Q: The target is a copper-binding protein from an Acidobacteriota bacterium.

Target sequence: MGPPGYPPPVMNQPYPATGIVVLINRQEGWIEINHDEIKGLMPAMQMEFWVKDKALLDNAKAGDRVDFTIIETPKGEYLTELRRATSNSPSP

Starting binder sequence: SKKIRKLRKMAYKILEKIYDLKEKNMGDPEFLYSFYKIATLLYHLRFYISKGDFKALEKEIEDALEYFKGDPLFEAVENDILKILKEVQ

This is the structural model for those sequences.
């Protein structure tokens, strides 16, 4: 039995997500995010995501609220977009 | 955590293997039905691994060993699943 109310992920579909960065490991290519619910995929939780492009990790730091995108593949959940969430102040 | 990362990598290797087998068996509806059920199992294991809920992970694997007894696709990955179980025991 799996997580209640969440179907198996759809492969190669982008899932938009939000959360607060906890830790970044650029050398190993992962980021830990305390994320909000990812609709259709998983409830709110804290977990690590791999990136295929380590340069994405330069867009954020620990403590930032971020918007990001994950793509589910047979090889893993990969973060493919990452940006600091806009607050009331910053322009895109 | 290092242990959670290791276990997640192990689960994704199994997923990759069954997706490769799916590609070779696209014309076999009975295989594809087994594939759907076993892929669902692996995503559930990944969820419990990511939460660090190793008791739920262990129970899910133990239930799967009984449920999938005799399934050829499950047998192809059973040893890899048992390695995950051993890691958390």
């Amino acid at each position: 039995m799996g997580p209640p109310g969440y179907p198996p992920p759809v492969m190669n579909q982008p899932y938009p997500a939000t959360g607060i960065v906890v830790l970044i490991n650029r050398q190993e290519g992962w980021i830990e995010i305390n994320h909000d619910e990812i609709k259709g995929l998983m409830p709110a939780m804290q977990m690590e995501f791999w990136v295929k492009d380590k340069a994405l990790l330069d867009n954020a730091k620990a403590g930032d609220r971020v918007d990001f995108t994950i793509i589910e593949t047979p090889k893993g959940e990969y973060l493919t977009e990452l940006r600091r969430a806009t607050s009331n102040s910053p322009s895109p | 955590s290092k242990k959670i990362r290791k276990l997640r990598k192990m689960a994704y290797k199994i997923l990759e293997k069954i997706y490769d087998l799916k590609e070779k068996n696209m014309g076999d509806p009975e295989f594809l039905y087994s594939f759907y059920k076993i892929a669902t199992l692996l995503y559930h294991l990944r969820f419990y691994i990511s939460k660090g809920d190793f008791k739920a992970l262990e129970k899910e694997i133990e239930d799967a060993l009984e449920y999938f007894k005799g399934d050829p696709l499950f047998e192809a990955v059973e040893n890899d699943i048992l390695k995950i179980l051993k890691e958390v025991q």

All structures and binding outcomes here are computed from modeled complexes, not measured.

The binder's F47, in helix 2, rests against the target's P3, P43 and M45. Is my colleague right that F47->I is predicted to bind more poorly than the starting design?

A: No, it is predicted to bind far more strongly, and it becomes the baseline. I47 lies against the target's Y6, M42 and P43. The binder's R5, H44 and S50 gain contacts with the target's W50, Y6 backbone and M47 respectively, while binder Y12 leaves W50 and H44 leaves M1. A compact, branched side chain probably fits this nonpolar patch better than a ring, letting the interface resettle.

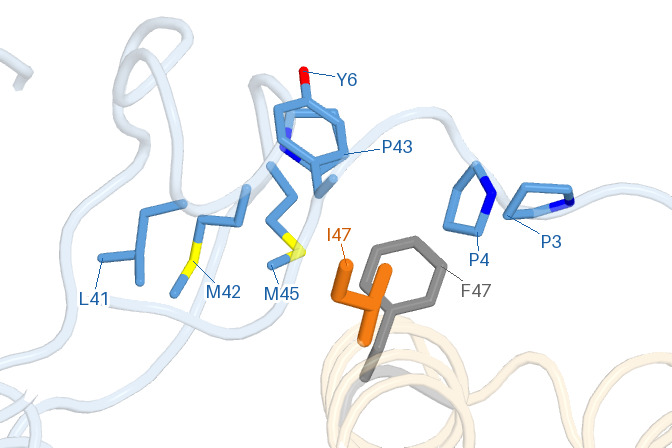
F47->I beside target Y6, M42 and P43, with the old side chain gray, the new one orange and target residues blue. These views use one predicted model apiece and draw its polar contacts as dashes; some don't hold up in repeat predictions, and the text doesn't count them.

Q: The binder's Y36, in helix 2, leans on the target's P8. Would Y36->R disrupt binding in the model?

A: Yes, predicted binding weakens, so Y36 stays. The arginine only grazes P8. Aromatic rings stack well on proline, and a flexible, charged chain is probably a poor substitute.

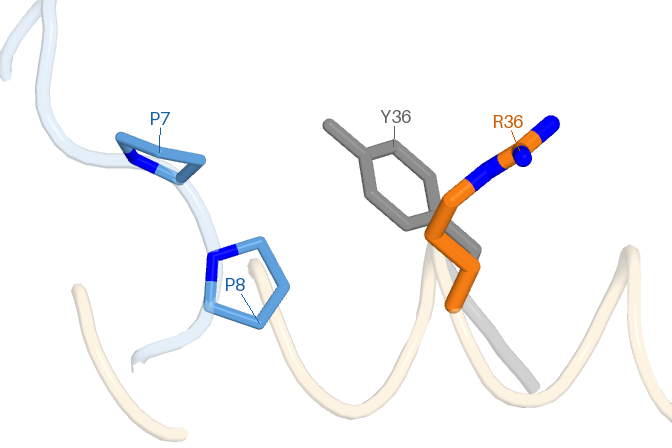
Y36->R with target P7 and P8.

Q: The binder's H44, in helix 2, touches the target's P3 and hydrogen-bonds to the backbone of Y6. Is H44->T predicted to be affinity-enhancing, affinity-reducing or neutral?

A: Affinity-enhancing in the model, so T44 joins I47 in the baseline. Threonine gives up the hydrogen bond but sits against the target's G2 and P3. A smaller side chain may accommodate the target's N-terminal segment more comfortably.

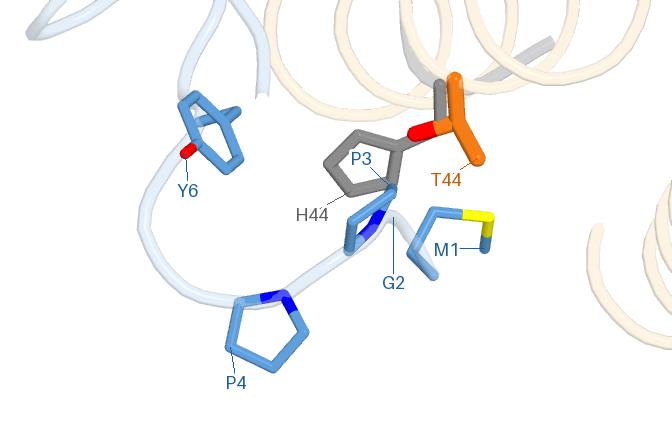
H44->T with target G2, P3 and Y6.

Q: The binder's R8, in helix 1, forms a salt bridge with the target's E77 and a hydrogen bond to the backbone of E48. Is R8->W a predicted gain or loss?

A: Seemingly a large loss, and R8 stays. The mutant has no reliably modeled position on the target, so its contacts are unknown. Tryptophan cannot pair charges with E77, and its bulk may also get in the way.

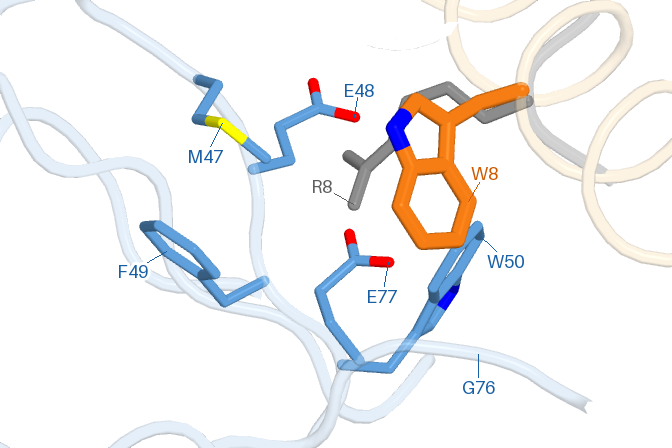
R8->W, overlaid on the earlier design's pose, with target E48, W50 and E77.

Q: The binder's Y43, in helix 2, covers the target's P8 and P9. Does Y43->E retain less predicted affinity than the baseline?

A: Yes, much less, so the tyrosine is kept. Glutamate reaches P9 but not P8. Elsewhere, binder I47 picks up the target's Y6 and binder Y67 loses its M1. The likely cost is trading a broad ring for a charge that gains little from nonpolar prolines.

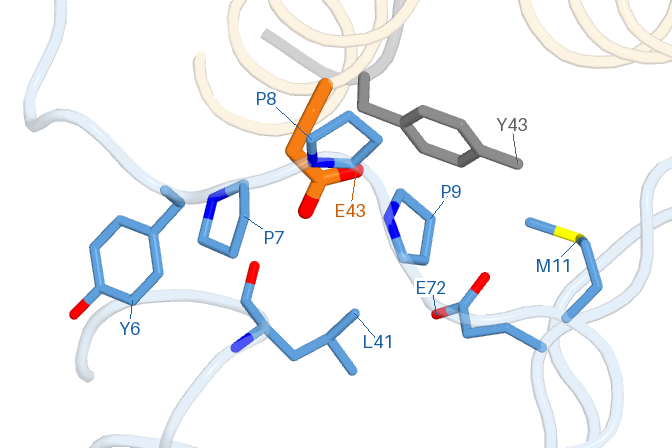
Y43->E with target P8, P9 and M11.

Q: The binder's Y12, in helix 1, hydrogen-bonds to the target's E72 and E77 and lies along K75, G76 and E77. My colleague expects Y12->W to bind more poorly. Do the predictions agree?

A: They do, by a wide margin, and the baseline is unchanged. Tryptophan still touches G76 and E77, but loses the hydrogen bonds and the K75 contact, while binder R5 slips off the target's W50. The larger ring may be too bulky beside this turn of the target.

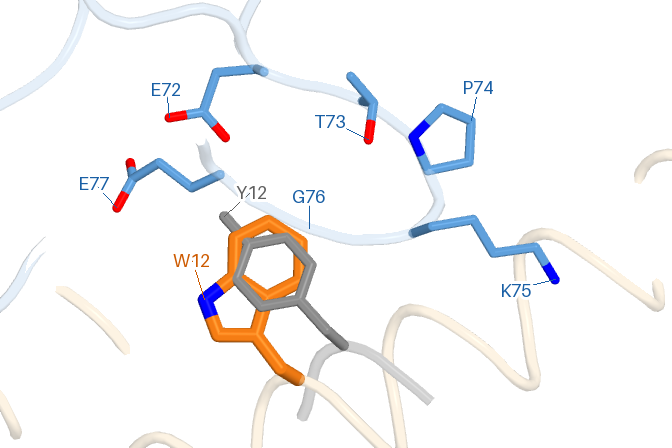
Y12->W with target E72, K75, G76 and E77.

Q: Back at the binder's R8, which holds the target's E77 and the E48 backbone, would R8->V disrupt modeled binding?

A: Yes, predicted binding drops, though less than with tryptophan, and R8 remains. Valine makes no lasting contact with the target. Since a small replacement also suffers, the arginine's reach and charge probably matter in themselves.

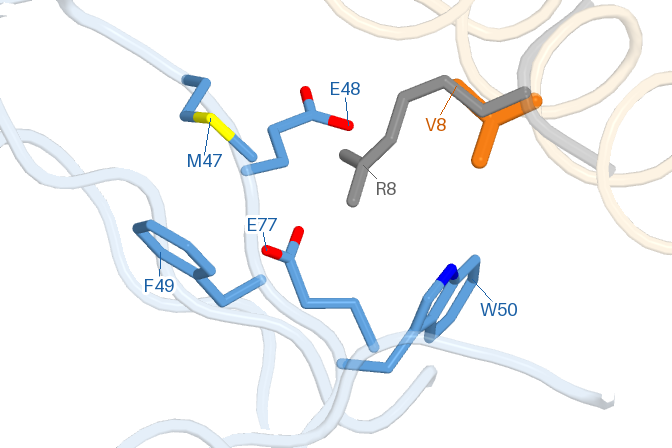
R8->V with target E48 and E77.

Q: The binder's L15, in helix 1, just brushes the target's P74. How would you classify the predicted effect of L15->M on affinity?

A: Strongly affinity-reducing in the model, so L15 stays. Methionine brushes P74 just as lightly, and the contacts do not account for the drop.

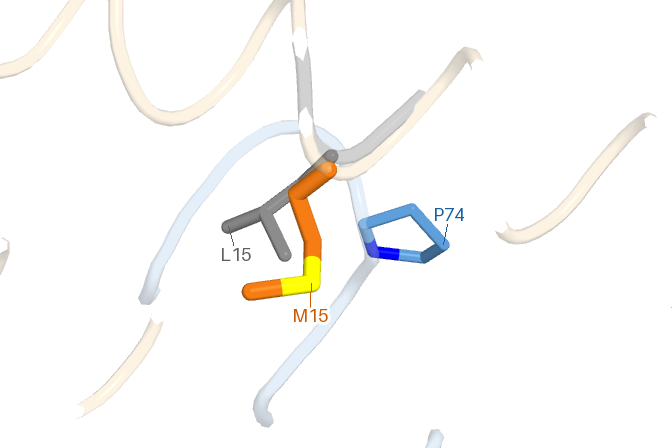
L15->M with target P74.

Q: The binder's S50, in helix 2, nestles against the target's M45 and M47. Does S50->P look like a gain or a loss for predicted binding?

A: It looks like a loss, and serine is retained. Proline touches both methionines too. Binder Y12 gains packing against the target's E72 and binder Y43 reaches M11, but binder I47 loses M42. Proline lacks the backbone NH that helices use for hydrogen bonding, so it may distort helix 2.

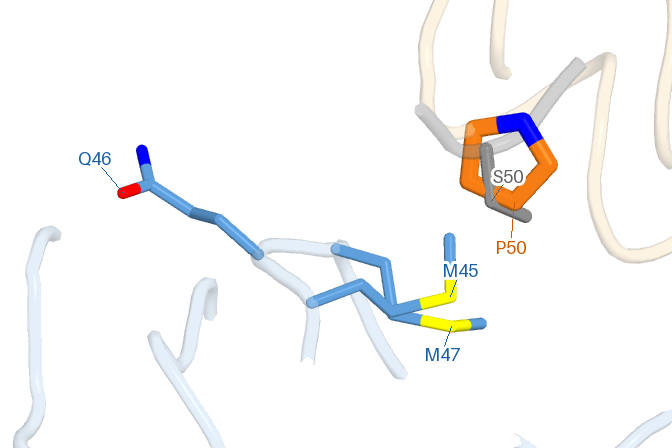
S50->P with target M45, Q46 and M47.

Q: The binder's R5, in helix 1, lies across the target's W30, E48 and W50 and makes a salt bridge with E48. Is R5->A predicted to retain less affinity than the baseline?

A: Yes, far less, and R5 stays. The model cannot place this mutant on the target with confidence. Arginine can both lie against tryptophan rings and pair with glutamate, so shortening it to a methyl group probably removes an anchor.

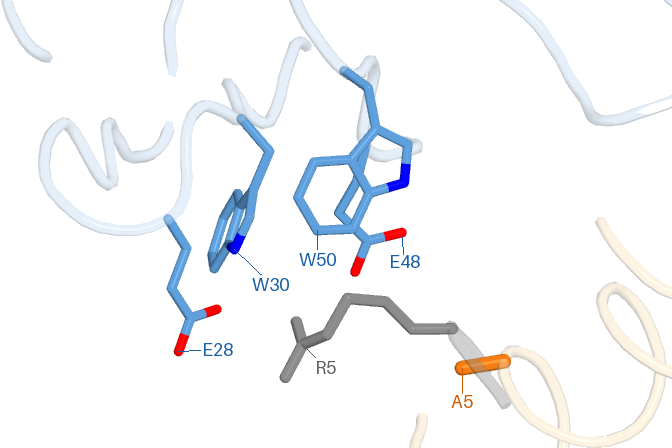
R5->A with target E28, W30, E48 and W50.

Q: The binder's K51, in helix 2, rests on the target's M45. My colleague thinks K51->R would bind more poorly. Is that the prediction?

A: No, predicted binding is comparable, and the baseline keeps lysine. Arginine rests on M45 as well. Both are long, flexible and positively charged, which probably makes them interchangeable here.

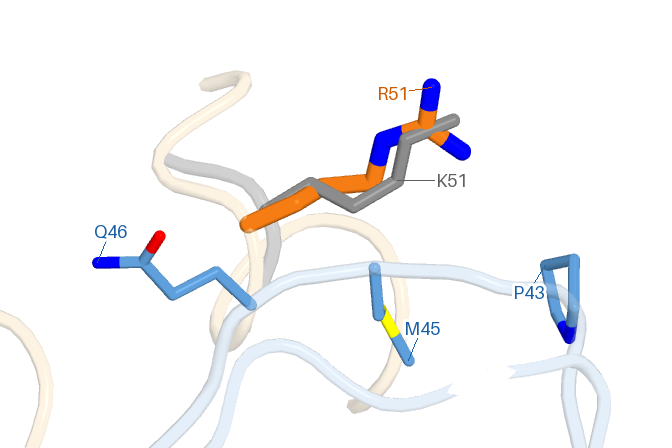
K51->R with target P43, M45 and Q46.

Q: At that same binder lysine, against the target's M45, would K51->F disrupt predicted binding?

A: Yes, severely, so the mutation is dropped. Phenylalanine keeps the M45 contact, but binder I47 loses the target's M42 and binder S50 loses M47. A rigid ring may push its neighbors out of place where lysine and arginine can bend aside.

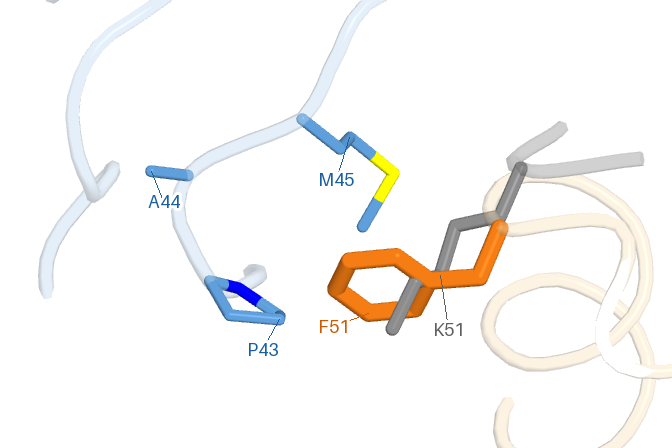
K51->F with target P43, A44 and M45.

Q: The binder's E16, in helix 1, presses against the target's K75 and forms a salt bridge with it. Does the model class E16->D as affinity-enhancing, affinity-reducing or neutral?

A: Neutral, and E16 stays. Aspartate preserves both the packing and the salt bridge. The target's flexible lysine can presumably reach an acid of either length.

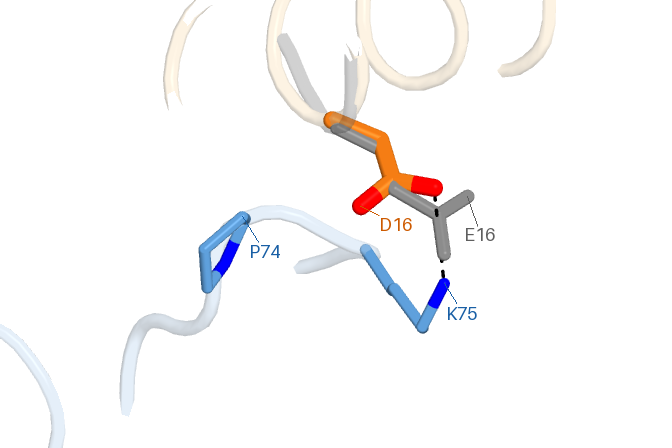
E16->D with target P74 and K75.

Q: Again at the binder's R8, with its links to the target's E77 and E48 backbone, is R8->Y a predicted gain or loss?

A: Apparently a large loss, so arginine is kept. As with tryptophan, no trustworthy binding arrangement emerges. All three replacements remove the positive charge and the two rings fare worst, suggesting that aromatic bulk compounds the loss of the salt bridge.

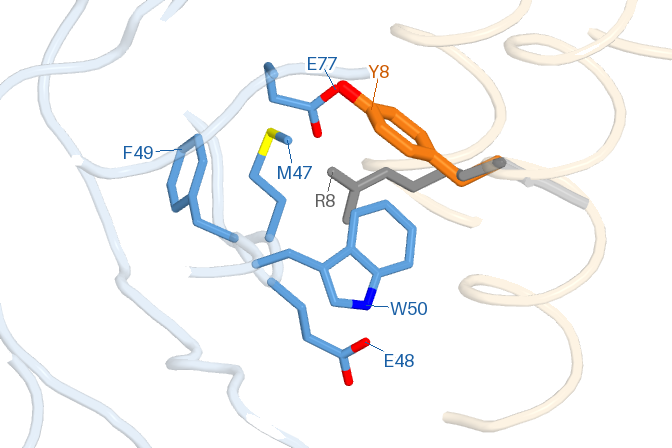
R8->Y, overlaid on the earlier design's pose, with target E48, W50 and E77.

Q: The binder's Y12 lies along the target's K75, G76 and E77, hydrogen-bonding to E72 and E77. Does Y12->D retain less predicted affinity than the baseline?

A: No, it is predicted to hold far more, and D12 enters the baseline. Aspartate only skims the target's P74, G76 and E77, while binder R46 now packs against E77. The binder also sheds R8's hydrogen bond to the E48 backbone, E16's packing on K75 and T40's contact with P8.

The contacts do not readily explain the gain, especially with an acid placed near the target's glutamates. Since tryptophan does much worse here, relief of crowding is one possibility.

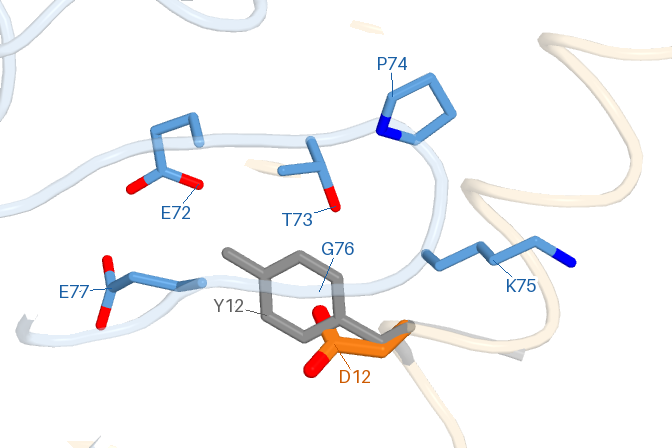
Y12->D with target E72, P74, G76 and E77.

Q: The binder's A39, in helix 2, touches the target's P8. Is my colleague right that A39->L is predicted to bind more poorly?

A: Yes, the prediction is weaker binding, so alanine stays. Leucine still touches P8, and the contacts show no clear cause. With binder Y36 and Y43 on the same proline, there may be little room for a larger side chain.

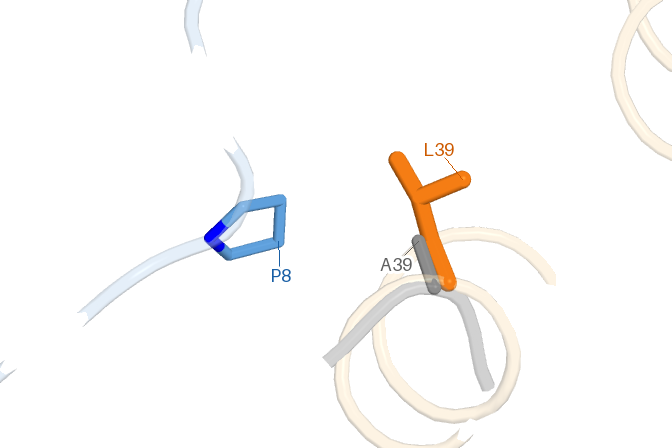
A39->L with target P8.

Q: Which design comes out best overall?

A: The one carrying F47->I, H44->T and Y12->D. It is predicted to bind far better than the starting design, with a confidently modeled interface.

Final binder sequence: SKKIRKLRKMADKILEKIYDLKEKNMGDPEFLYSFYKIATLLYTLRIYISKGDFKALEKEIEDALEYFKGDPLFEAVENDILKILKEVQ

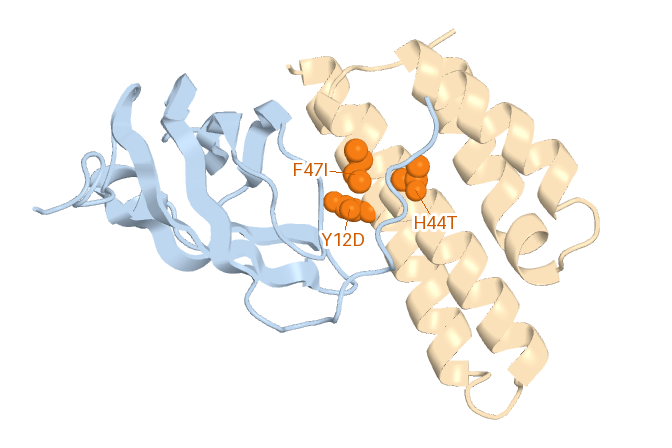
The whole final complex, with the target pale blue, the binder pale orange and the side chains that differ from the start as orange spheres.

Q: What does this target want from a binder?

A: On helix 1, the predictions favor long, positive side chains facing the target's acids. The binder's R5 pairs with the target's E28 and E48 while lying on W30 and W50, and binder R8 pairs with E77. An acid of either length suits binder position 16, opposite the target's K75. Position 12 does best with a small aspartate, and position 15 prefers leucine to methionine.

On helix 2, they favor close nonpolar packing: binder Y36 and Y43, with a small A39, on the target's P8 and P9; T44 on its P3; and I47 on its M42 and P43. Binder S50 meets the target's M47, and lysine or arginine at position 51 suits its M45.

The final model also has binder R46 paired with the target's E72 and E77, K9 on W50, Y19 on M11 and P74, and S1 hydrogen-bonded to E48, though no mutant tests these positions.

The predictions argue against replacing R5 or R8, putting charges in place of the tyrosines that cover the prolines, introducing proline at binder position 50, and using aromatic rings at binder positions 8, 12, 47 or 51. All three favorable mutations swap a ring for a smaller side chain, so fit appears to matter more than added contact.